# Designing a minibinder against a Ramlibacter HPt domain-containing protein

The target is an HPt domain-containing protein from Ramlibacter.

Target sequence: MSDAADFQKALQQFRDDYARQVPERLAEARAFLRQCLAAPQDEEPLRGLHGIVHKIAGSAGTFGLKDLSVAARTLEERLDAMLLQPARTRDDFAPLQDELAGLDRLL

Starting binder sequence: MSKEEQKEILKLIKQIMKLDDQIDDYEKRIMREYKDGGDEEELERLKKELRELSKKLDKYFRELKRLLNQ

Every structure and outcome below is a computed prediction, and none comes from a laboratory measurement.

## Round 1: p.Asp24Ser and p.Tyr34His

Both replacements fall in the binder's first helix. Asp24 has no stable contact, while Tyr34 hydrogen-bonds to the target's Asp42 and rests against its Glu44. Grafting the pair onto the starting design improves its predicted grip, and the result becomes our reference, the best design so far.

Ser24 hydrogen-bonds to the target's Glu28, and His34 keeps the tyrosine's contacts while also packing against Asp42. Removing a negative charge near Glu28 may help, but we cannot credit either replacement separately.

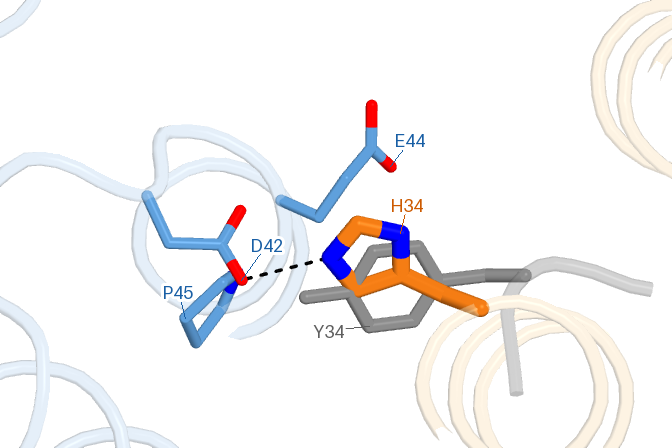
The p.Tyr34His replacement beside the target's Asp42, Glu44 and Pro45, with the old side chain gray, the new one orange and target residues blue. These views use one predicted model apiece and draw its polar contacts as dashes; the description keeps to bonds found in a majority of the models.

## Round 2: p.Ile13Arg and p.Asp58Ser

Ile13 lies against the target's Phe14 and Phe63, and Asp58, in the binder's second helix, hydrogen-bonds to the target's His54. If we introduce both replacements, we see looser predicted binding, so the reference stays.

Arg13 keeps Phe14 and forms a salt bridge with the target's Asp17, but leaves Phe63. Ser58 finds no lasting partner. Either loss could outweigh the new charge pair.

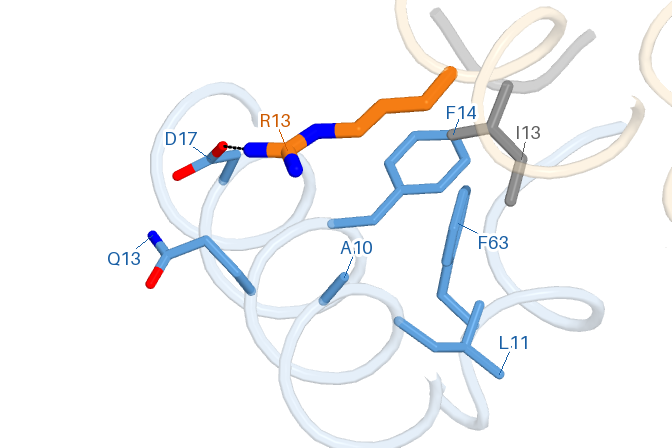
The p.Ile13Arg replacement with the target's Phe14, Asp17 and Phe63.

## Round 3: p.Glu27Val

The binder's Glu27 sits near a like charge, the target's Glu28. The predicted affinity conferred by p.Glu27Val trails that of the reference by a wide margin.

Val27 touches the target's Phe32, but further along the helix, binder Leu10 loses the target's Phe14 and Ile13 loses Phe63. Valine is short, branches close to the backbone and is a poor helix former, so its shape may cost more than removing the repulsion gains.

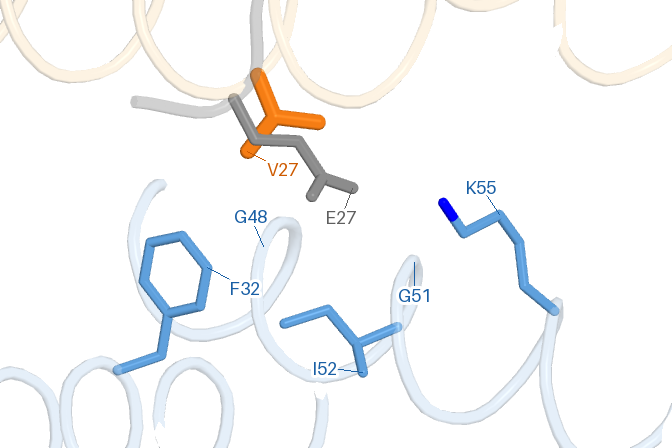
The p.Glu27Val replacement with the target's Phe32, Gly51 and Ile52.

## Round 4: p.Leu10Phe, p.Lys14Arg and p.Asp21Lys

Leu10 nestles among the target's Phe7, Ala10, Leu11 and Phe14, and Lys14 grazes that same Phe14. Asp21 bonds to the target's Gln21 and Arg25. Grafting all three replacements onto the reference loosens its modelled grip.

Phe10 retains only Phe7 and Ala10, and neither Arg14 nor Lys21 makes a stable contact. Reversing a charge beside the target's Arg25 is a plausible cause, though the poorer packing may also contribute.

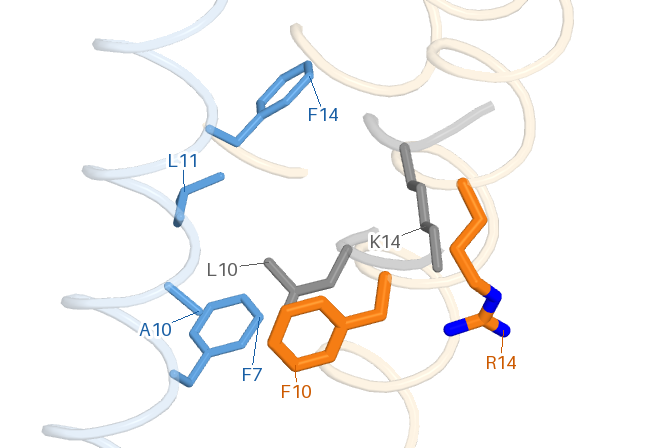
The p.Leu10Phe and p.Lys14Arg replacements with the target's Phe7, Ala10, Leu11 and Phe14.

## Round 5: p.Gln6Trp

Gln6, near the binder's amino terminus, leans on the target's Phe7. With p.Gln6Trp, we see much looser predicted binding.

Trp6 covers the target's Asp3, Ala4 and Phe7, yet binder Leu10 parts from the target's Ala10 and Phe14, and Ile13 from Phe63. A bulky ring at this end may nudge the helix off more valuable contacts.

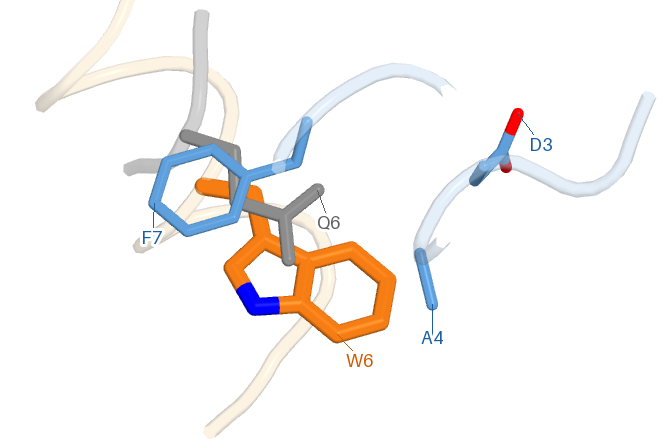
The p.Gln6Trp replacement with the target's Asp3, Ala4 and Phe7.

## Round 6: p.Met17Phe

The binder's Met17, midway along the first helix, touches the target's Asp17 and Tyr18. The predicted affinity conferred by p.Met17Phe far exceeds that of the reference, and this design takes its place.

Phe17 keeps both contacts and also reaches the target's Phe14 and Phe63. A rigid, nonpolar ring probably fills this aromatic patch better than flexible methionine does. In the second helix, binder Phe61 gains the target's Thr62, and Lys65 hydrogen-bonds to the backbone of its Gly58.

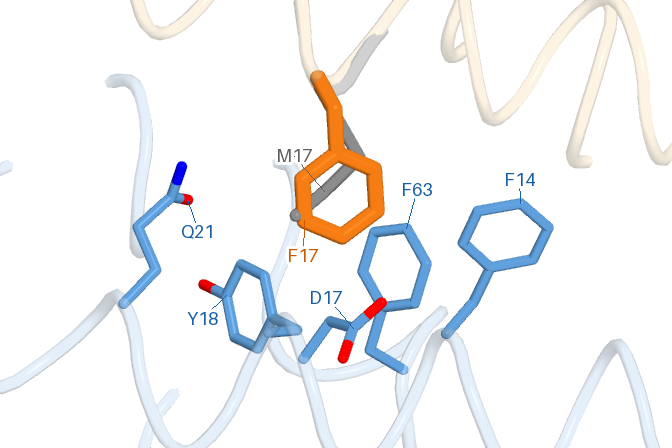
The p.Met17Phe replacement with the target's Phe14, Asp17, Tyr18 and Phe63.

## Round 7: p.Asp20Ser

The binder's Asp20 forms salt bridges with the target's Arg25 and Lys55, and also meets Lys55 through packing and a backbone hydrogen bond. Grafting p.Asp20Ser onto the reference greatly loosens its predicted grip.

Ser20 only brushes Lys55. A short, neutral side chain cannot balance the neighbouring positive charges, which likely explains the loss.

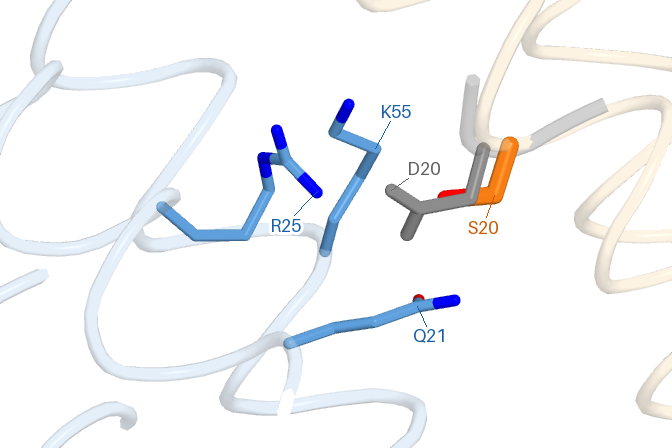
The p.Asp20Ser replacement with the target's Gln21, Arg25 and Lys55.

## Round 8: p.Phe17Arg

The binder's Phe17 sits among the target's Phe14, Asp17, Tyr18 and Phe63. If we introduce p.Phe17Arg, the computed binding is looser.

Arg17 keeps Phe14 and makes a salt bridge with Asp17, but gives up Tyr18 and Phe63, and the binder shifts on the target. The charge pair appears to be a poor trade for aromatic packing.

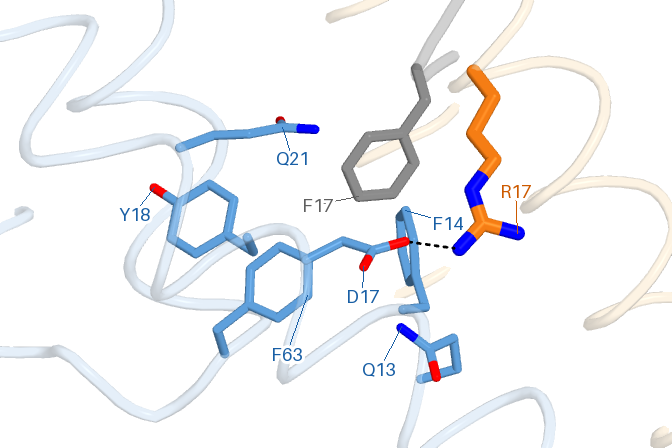
The p.Phe17Arg replacement with the target's Phe14, Asp17, Tyr18 and Phe63.

## Round 9: p.Glu27Lys

In the present reference, Glu27 rests on the target's Phe32 and remains close to its Glu28. The predicted affinity with p.Glu27Lys falls far below that of the reference.

No reliable bound arrangement emerges, so we have no contacts to explain the result. Lysine might attract Glu28, but the target's Lys55 is also nearby and could repel it.

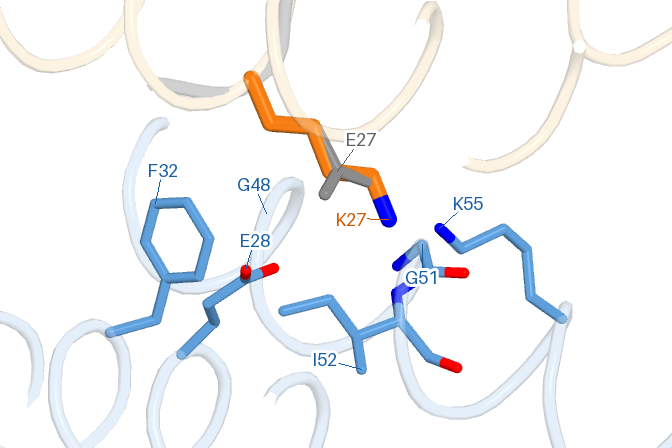
The p.Glu27Lys variant laid onto the reference's pose, with the target's Glu28, Phe32 and Lys55.

## Round 10: p.Asp20Tyr

We return to the binder's Asp20, paired with the target's Arg25 and Lys55. Grafting on p.Asp20Tyr sharply weakens the modelled grip.

Tyr20 lies against the target's Tyr18, Lys55 and Ser59, and hydrogen-bonds to Ser59 and the Lys55 backbone. Binder Glu27 leaves the target's Phe32 and pairs with Lys55. These new contacts apparently cannot make up for the aspartate's salt bridges.

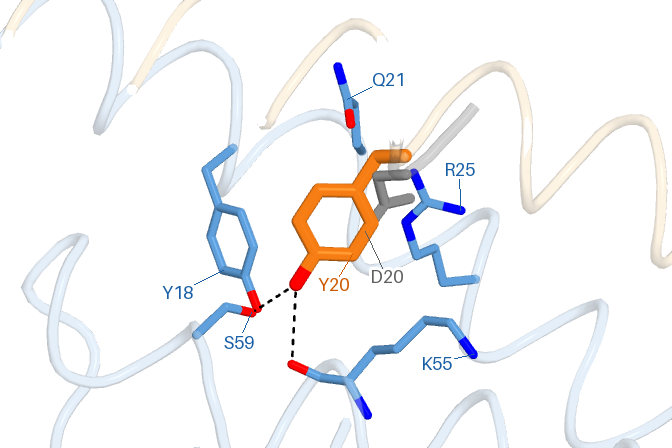
The p.Asp20Tyr replacement with the target's Tyr18, Arg25, Lys55 and Ser59.

## Round 11: p.Ser24Tyr

The binder's Ser24 hydrogen-bonds to the target's Glu28. If we introduce p.Ser24Tyr, we see far looser predicted binding.

Tyr24 presses against the target's Arg25 and Glu28 without that hydrogen bond. Binder Asp20 loses its packing and backbone bond with the target's Lys55, and Glu27 again swaps Phe32 for Lys55. The ring probably crowds this polar network.

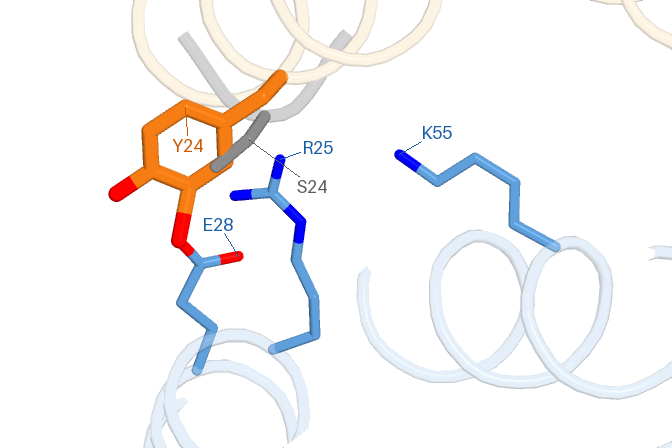
The p.Ser24Tyr replacement with the target's Arg25, Glu28 and Lys55.

## Round 12: p.Asp20Lys

This replacement reverses the binder's charge facing the target's Arg25 and Lys55. The affinity computed for p.Asp20Lys trails that of the reference.

Lys20 pairs instead with the target's Asp17. The binder shifts, and its Lys3 and Leu10 lose the target's Asp3 and Phe7, respectively. As with serine and tyrosine, the missing negative charge is the likely problem.

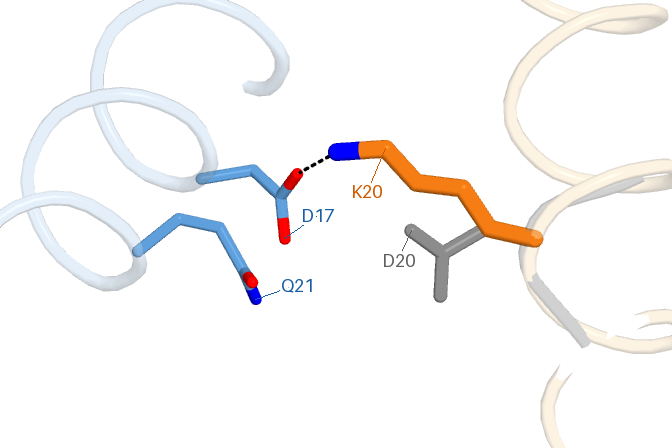
The p.Asp20Lys replacement with the target's Asp17 and Gln21, the old binder laid onto the new pose.

## Round 13: p.Met31Ile

Met31, late in the binder's first helix, spans the target's Phe32, Gln35, Glu44 and Pro45. Grafting p.Met31Ile onto the reference loosens its expected grip.

Ile31 no longer reaches Gln35, and binder Lys65 loses its bond to the target's Gly58. Methionine's length and flexibility seem to suit this spread-out surface better.

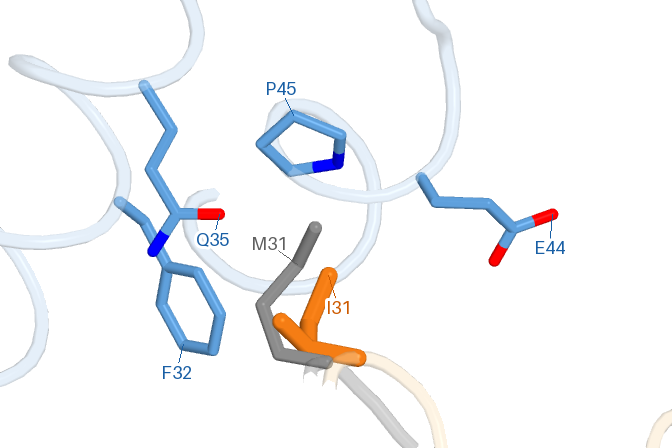
The p.Met31Ile replacement with the target's Phe32, Gln35, Glu44 and Pro45.

## Round 14: p.Leu10Val

The binder's Leu10 now touches the target's Phe7, Ala10 and Phe14. With p.Leu10Val, predicted binding holds about steady, and we keep the reference.

Val10 lets go of Ala10 but retains both aromatic partners, which suggests that they are the ones that matter here.

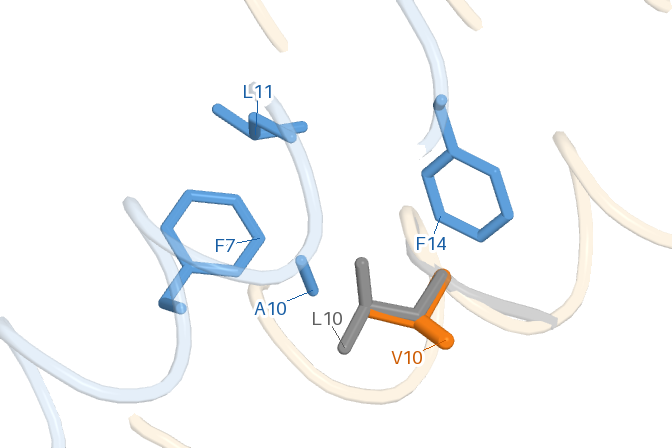
The p.Leu10Val replacement with the target's Phe7, Ala10 and Phe14.

## Round 15: p.Phe17Tyr

This replacement adds a hydroxyl to the binder ring that meets the target's Phe14, Asp17, Tyr18 and Phe63. The predicted affinity conferred by p.Phe17Tyr falls short of the reference's.

Tyr17 keeps Phe14 and hydrogen-bonds to Asp17 but, like arginine, loses Tyr18 and Phe63. A polar tip may draw the side chain toward the acid and away from the aromatic patch.

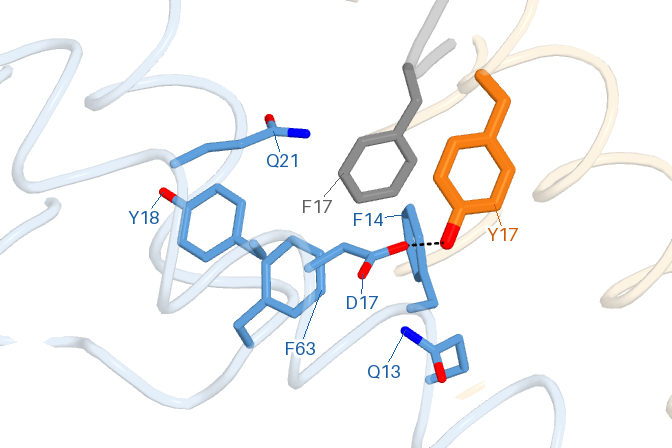
The p.Phe17Tyr replacement with the target's Phe14, Asp17, Tyr18 and Phe63.

## Round 16: p.Leu10Tyr, p.Asp20Phe and p.Glu27His

On the target, binder Leu10 touches Phe7, Ala10 and Phe14, Asp20 pairs with Arg25 and Lys55, and Glu27 rests on Phe32. Grafting the three replacements onto the reference weakens its predicted grip.

Tyr10 loses Phe7, Phe20 touches only the target's Tyr18, and His27 lies against its Phe32 and Ile52. Earlier rounds make the loss of Asp20 a likely cause, though this combination does not isolate it.

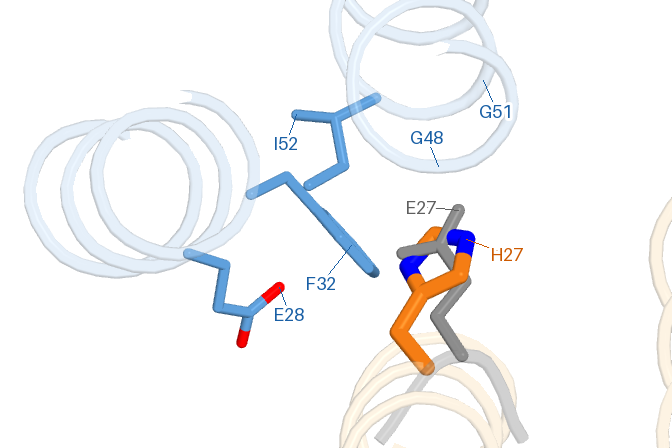
The p.Glu27His replacement with the target's Glu28, Phe32 and Ile52.

## Round 17: p.Leu10Val, p.Glu27Leu and p.Phe61Asn

Leu10 and Glu27 begin with the same contacts as in the previous round, while Phe61, in the binder's second helix, covers the target's Ser59, Thr62 and Phe63. If we introduce all three replacements, we see tighter predicted binding, and this design becomes the reference.

Val10 keeps the target's Phe7 and Phe14. Leu27 removes the like charge near its Glu28 and packs against Phe32, Gly51 and Ile52, reaching further than valine did. Asn61 hydrogen-bonds to Ser59 and the Gly58 backbone, while binder Ile16 picks up Phe63. Since p.Leu10Val alone changed little, the gain probably comes from Leu27, Asn61 or their combination.

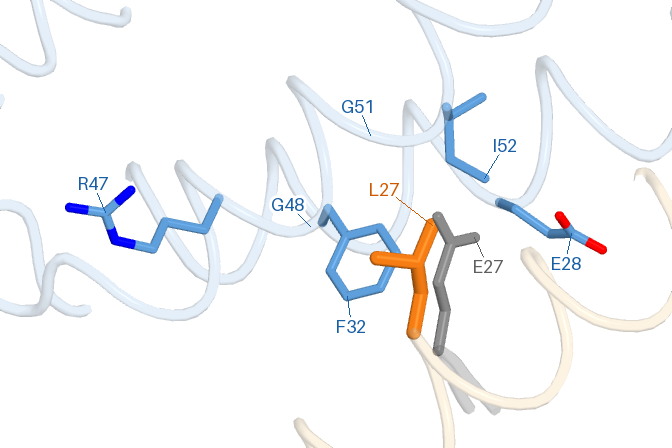
The p.Glu27Leu replacement with the target's Glu28, Phe32, Gly51 and Ile52.

## The resulting design

The best design overall comes from round 17 and carries p.Leu10Val, p.Met17Phe, p.Asp24Ser, p.Glu27Leu, p.Tyr34His and p.Phe61Asn. Its interface is modelled with confidence, and it is predicted to bind far better than the starting design.

Final binder sequence: MSKEEQKEIVKLIKQIFKLDDQISDYLKRIMREHKDGGDEEELERLKKELRELSKKLDKYNRELKRLLNQ

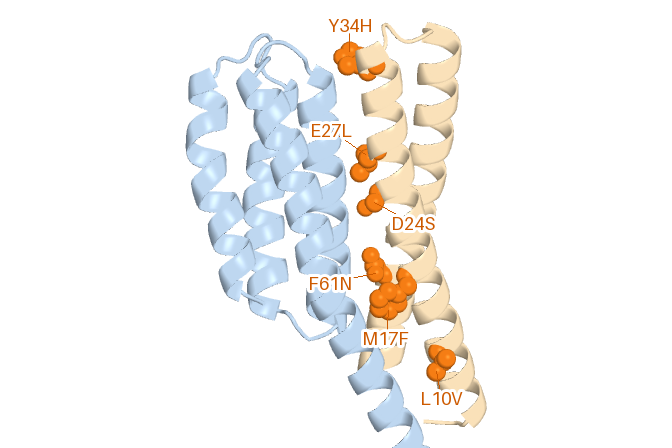
The whole final complex, with the target pale blue, the binder pale orange and side chains that differ from the start shown as orange spheres.

## What this target wants from a binder

The predictions favor nonpolar packing from the binder's first helix onto the target's Phe7, Phe14, Tyr18 and Phe63. Phenylalanine at binder position 17 gives the clearest gain, supported by isoleucine at 13 and leucine or valine at 10. Beside this patch, they favor aspartate at 20, facing the target's Arg25 and Lys55, and a small polar serine at 24, facing its Glu28. Methionine at 31 suits the surface around the target's Phe32.

Leucine at binder position 27, histidine at 34 and asparagine at 61 also belong to the favored design, although each is tested only alongside other replacements.

The predictions disfavor bulky rings at binder positions 6 and 24, valine or lysine at 27, isoleucine at 31, and every tested substitute for Asp20. They also disfavor trading aromatic packing for a polar bond to the target's Asp17.